A nanobody against 6,7-dimethyl-8-ribityllumazine synthase

A glutamate, flanked by an asparagine and a proline where a loop enters a helix, marks this site on 6,7-dimethyl-8-ribityllumazine synthase, a riboflavin biosynthesis enzyme from Pseudomonadota. All structures and statements about binding here come from computation rather than experiment.

Target: MYNIAIVTSQFNEPVTHKLTAGAKDFFNQVSEKINVSDYFKVPGAVELPLFCSRLAKTKKYDAILMLGAVIYGETDHYDYVCQQVSYGCQQVALKYDIPVIFGILTCQTAELAFARVGGEKGNKGFSCAKALIETLDELALIE

Starting nanobody: QVQLQESGGGLVQPGGSLRLSCAASGTLSRNAATGWYRQAPGKERELVASIIGGDIPYYAESVEGRFTISRDNVKNTLYLQMNSLKPEDTAMYYCRDQGGFSWGQGTQVTVSS

Computed backbone of the complex, before any changes:
């Protein structure tokens, strides 16, 4: 049974709320595999790597799911934010030797983001929660 | 930097209605959420409603069905229609544009007999 932390960025709540709901739906379907699922919120996507690093440092969790949404358009920060969270996610996973699943939408438009949270492309939060469990199951085979 | 000014707050009886307005000094963000937050005395600021562009809103469970968020992109104004008001809705209401990283100064809503 796994201990999981889910950390959701509050930036773009109409999208990120649906990501968290999708993840919850998957974890409820596999509840027999889960001991603890703890849900946290941070102001924006750039806060995810540090917060998740602190969670990984506690050694309480077998894996972490990062959820967020970054939409291109209103500032020139888009590329920097995407780079920070992508690199930071990988760095936390490798430093603490646990899966840290990158469930952050980086989309050119709001329409593309909504398509991935229960629209015609399914729910990214659900699929990332599934990938997290599958990764843990595969890692357990390595010893 | 876009500045935001809320208006439309006041004292109202339970069951009443108010319409909040948030006038922006420039263009409201279209690809980031704009919305309303509230803070009651002794409590943390909480999200009430937000919308990306003019299309898809999110509502806190406590206000869903009673409040409606909308925006006028010509006037650069964000609105919150508040119906069936309850004493629990008493708070300072703030407008926020996440893309511009800006907050308004707030408008007080008081719901009491």

Numbering is sequential along each chain, not by an antibody scheme. Initially, target Glu13 hydrogen bonds with binder Tyr37 and Gln98 and touches binder Leu47, while target Asn12 hydrogen bonds with the backbone of binder Ala33. Every change is in the nanobody, and each mutant is compared with the baseline, the best design so far.

The first mutant changes tyrosine 58 to leucine in CDR2, where the ring rests against target Glu13, Pro14 and His17. This is expected to help greatly, and it becomes the baseline. Leucine keeps those contacts, and binder Gln98 gains a hydrogen bond to the backbone of target Gln10. The smaller side chain may let the nanobody settle more snugly against the helix.

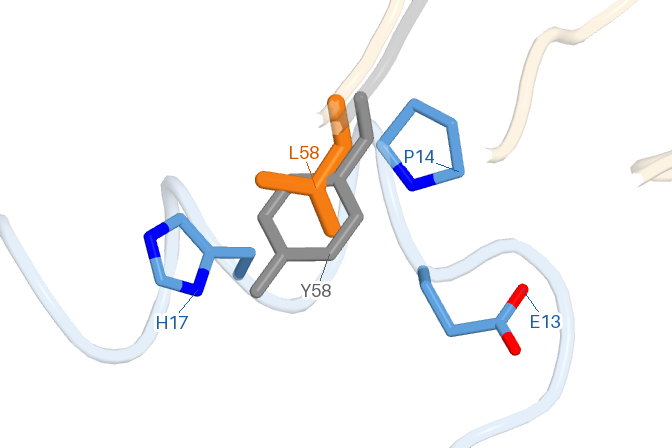
Tyrosine 58 to leucine beside target Glu13, Pro14 and His17, with the old side chain gray, the new one orange and target residues blue. These views use one predicted model apiece and draw its polar contacts as dashes; the text follows the consensus of the predictions, so the two can differ.

The next mutant combines isoleucine 52 to serine, isoleucine 56 to methionine and leucine 58 to lysine. In this stretch of CDR2, Ile52 touches target Asn12, Pro14, Ile71 and Phe114, Ile56 meets Phe114, and Leu58 lies along the Glu13 helix. The set is expected to hurt badly and yields no reliable complex. Losing nonpolar surface is a plausible cause, though no single change can be blamed.

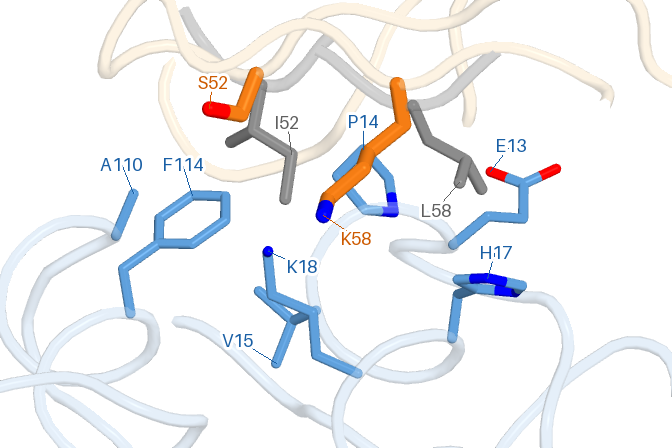
Isoleucine 52 to serine and leucine 58 to lysine, overlaid on the baseline pose near target Glu13, Pro14, His17 and Phe114.

Isoleucine 52 to tyrosine and isoleucine 56 to leucine alter the same neighbors of target Phe114, and come with phenylalanine 101 to histidine, at a CDR3 contact with target Thr75. Together they are expected to hurt severely. The binder's placement becomes uncertain, perhaps because tyrosine crowds position 52.

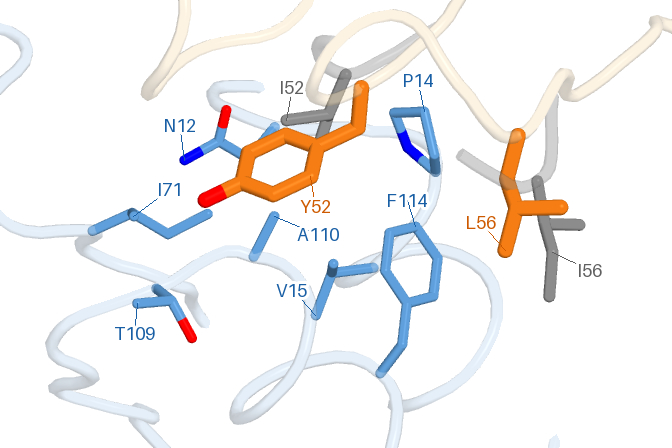
Isoleucine 52 to tyrosine and isoleucine 56 to leucine, overlaid on the baseline pose near target Pro14, Ile71 and Phe114.

Another mutant joins asparagine 31 to arginine, serine 50 to arginine and phenylalanine 101 to glycine. Asn31 in CDR1 touches target Ile71, Ser50 in CDR2 hydrogen bonds with target Glu13 and meets Pro14, and Phe101 touches target Thr75. The combination is expected to hurt greatly, and no dependable arrangement emerges. Arginine could in principle pair with Glu13, but may be too long for the space serine fills.

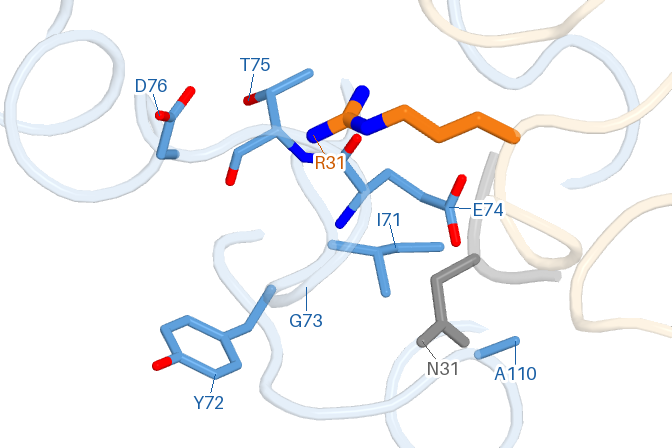
Asparagine 31 to arginine, overlaid on the baseline pose near target Ile71, Tyr72 and Glu74.

Alanine 32 to phenylalanine, glutamine 98 to glutamate and phenylalanine 101 to leucine come next. Ala32 in CDR1 and Gln98 in CDR3 both touch target Phe11, and Gln98 also hydrogen bonds with target Glu13 and the backbones of Gln10 and Asn12; Phe101 still meets target Thr75. This mutant is expected to hurt badly, leaving the complex unresolved. Glutamate lacks the amide's hydrogen bond donor and may repel Glu13, although the other changes could contribute.

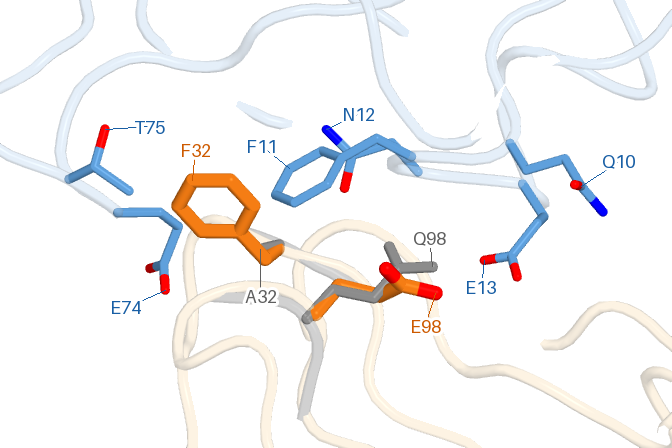
Glutamine 98 to glutamate and alanine 32 to phenylalanine, overlaid on the baseline pose near target Phe11, Asn12 and Glu13.

Isoleucine 52 to leucine, on its own, reshapes the side chain lying among target Asn12, Pro14, Ile71 and Phe114. It is expected to make little difference and is not adopted. Leucine retains these neighbors and reaches target Ala110, which suggests that either isomer fills this largely nonpolar spot adequately.

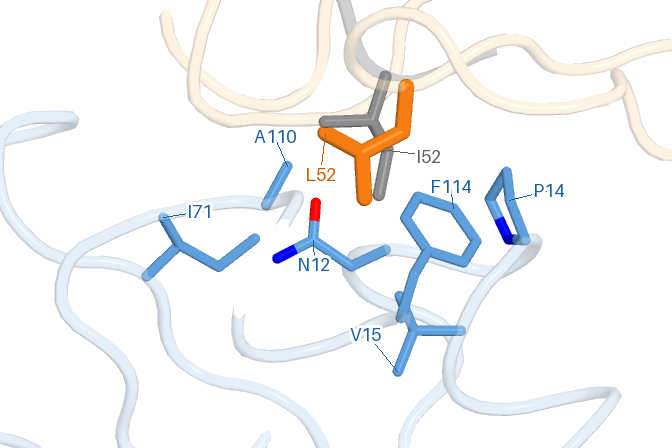
Isoleucine 52 to leucine among target Asn12, Pro14, Ile71, Ala110 and Phe114.

Isoleucine 56 to proline replaces a CDR2 contact with target Phe114. On this baseline it is expected to hurt greatly, and the binder has no trustworthy position. Proline restricts the backbone, possibly in a way this version of the loop cannot absorb.

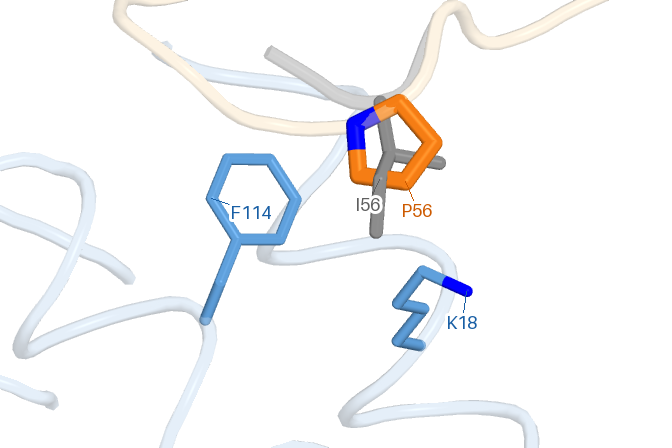
Isoleucine 56 to proline, overlaid on the baseline pose near target Lys18 and Phe114.

Glutamine 98 to tyrosine swaps out the amide that hydrogen bonds along the target's Gln10 to Glu13 segment. The change is expected to hurt severely, with no credible docking. A bulky ring probably cannot reproduce glutamine's compact arrangement of donor and acceptor.

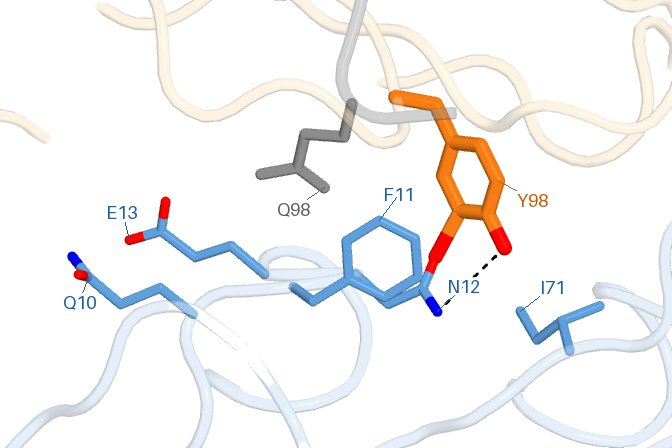
Glutamine 98 to tyrosine beside target Gln10, Phe11, Asn12 and Glu13.

Asparagine 31 to valine puts a nonpolar side chain at the CDR1 contact with target Ile71. It is expected to hurt badly, and the binding geometry becomes doubtful. That contact alone does not explain the result; asparagine may suit the loop's shape or the nearby target backbone better.

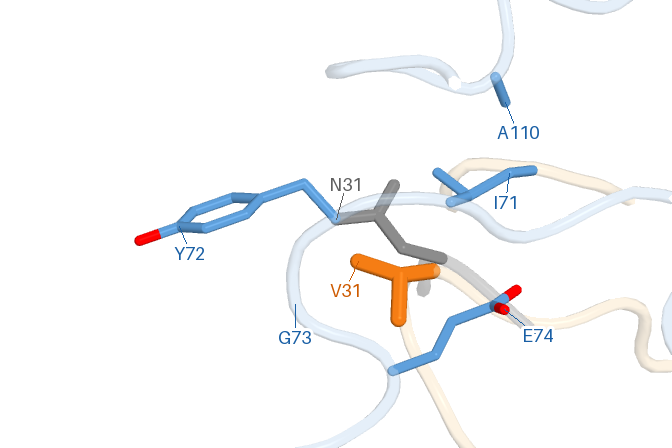
Asparagine 31 to valine near target Ile71, Tyr72 and Glu74.

Isoleucine 52 to leucine returns with aspartate 55 to glycine and phenylalanine 101 to arginine. Ile52 and Asp55 both touch target Phe114, and Phe101 touches target Thr75. The combination is expected to help and becomes the baseline. Leu52 again reaches target Ala110, Gly55 only grazes Phe114, Arg101 has no lasting contact, and binder Ile56 largely withdraws from Phe114. The contacts do not explain the gain. Since leucine alone is neutral, the other changes probably matter, perhaps by loosening CDR2 or offsetting nearby negative charge.

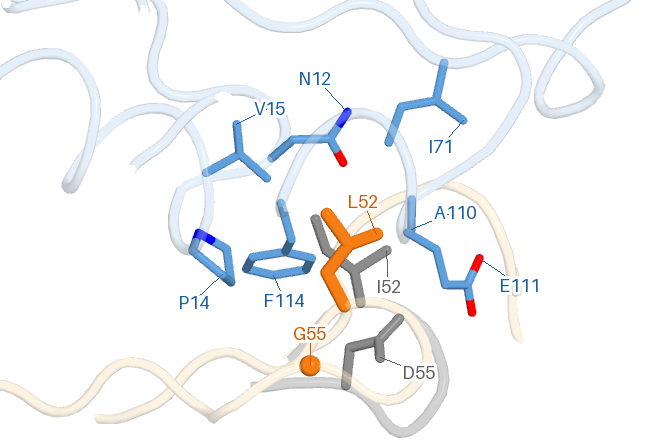
Isoleucine 52 to leucine and aspartate 55 to glycine near target Pro14, Ala110 and Phe114.

The following mutant carries asparagine 31 to leucine, glycine 53 to asparagine and glycine 54 to proline. Asn31 now touches target Ile71 and Glu74, while the CDR2 glycines brush target Ala110 and Glu111, respectively. These changes are expected to hurt greatly and give no convincing complex. The turn may need its glycines, or the loss of Asn31 may be enough.

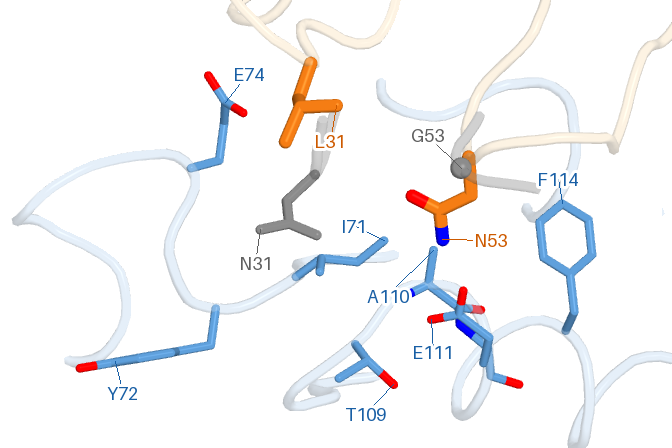
Asparagine 31 to leucine and glycine 53 to asparagine, overlaid on the baseline pose near target Ile71, Glu74 and Ala110.

Leucine 52 to phenylalanine enlarges the residue surrounded by target Asn12, Pro14, Ile71, Ala110 and Phe114. This is expected to hurt severely, and the binder cannot be placed reliably. As with the earlier tyrosine, the space seems too tight for a ring.

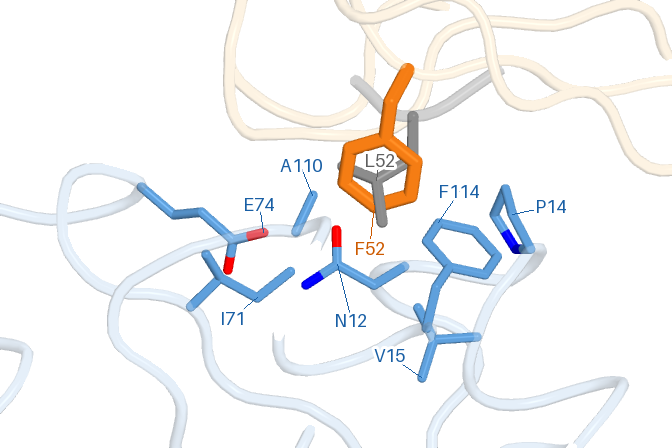
Leucine 52 to phenylalanine among target Asn12, Pro14, Ile71, Ala110 and Phe114.

Alanine 32 to glycine removes a methyl group that touches target Phe11 and Glu74. The deletion is expected to hurt badly, leaving the interface undefined. The methyl likely both fills a small gap and steadies CDR1.

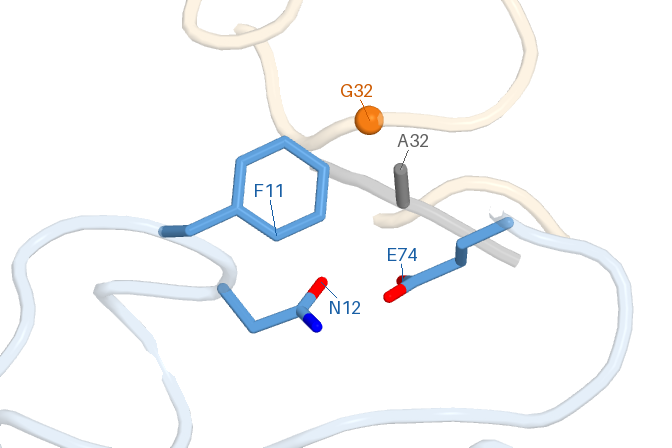
Alanine 32 to glycine beside target Phe11, Asn12 and Glu74.

Serine 29 to aspartate alters a CDR1 residue in only faint contact with target Glu74. It is expected to hurt greatly, with no settled binding mode. Repulsion between the carboxylates is a reasonable explanation.

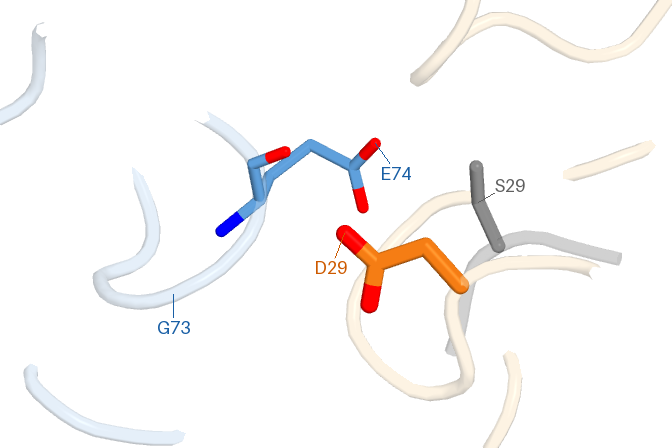
Serine 29 to aspartate, overlaid on the baseline pose near target Gly73 and Glu74.

Isoleucine 56 to proline is tried again, now where Ile56 only skims target Pro14 and Phe114. Here it is expected to help, and it is kept. Proline sits against the Phe114 ring, restoring a firm contact. The neighboring Gly55 may supply the backbone freedom proline needs, although this baseline also differs from the earlier one at positions 52 and 101.

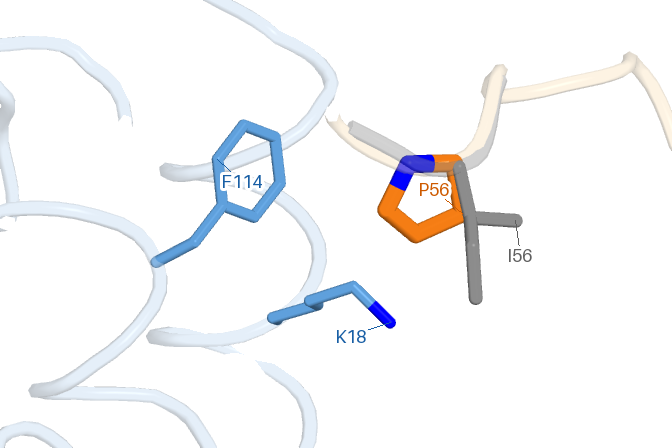
Isoleucine 56 to proline near target Lys18 and Phe114.

This last mutant is the best overall, carrying Leu52, Gly55, Pro56, Leu58 and Arg101. Its interface is modelled with confidence, and its predicted binding is far better than that of the start.

Final nanobody: QVQLQESGGGLVQPGGSLRLSCAASGTLSRNAATGWYRQAPGKERELVASILGGGPPLYAESVEGRFTISRDNVKNTLYLQMNSLKPEDTAMYYCRDQGGRSWGQGTQVTVSS

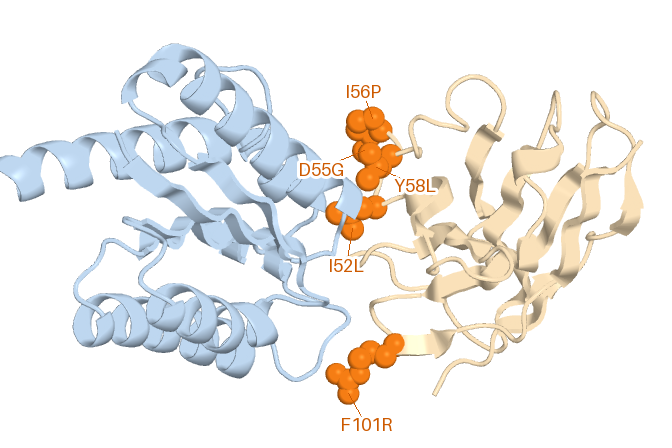
The final complex, with the target pale blue, the binder pale orange and side chains that differ from the start as orange spheres.

For this target, the predictions favor a polar core edged by modestly sized nonpolar side chains. Binder Tyr37, Ser50 and Gln98 hydrogen bond with target Glu13, and binder Gln98 and the Ala33 backbone engage the loop just before it. The favored packing uses leucine over tyrosine at 58, leucine or isoleucine at 52, alanine at 32 against target Phe11, and asparagine at 31 beside target Ile71. Proline at 56 suits target Phe114, but only in the background containing Leu52, Gly55 and Arg101. The predictions argue against aromatic rings at 52 or 98, valine at 31, glycine at 32 and negative charge at 29, near target Glu74.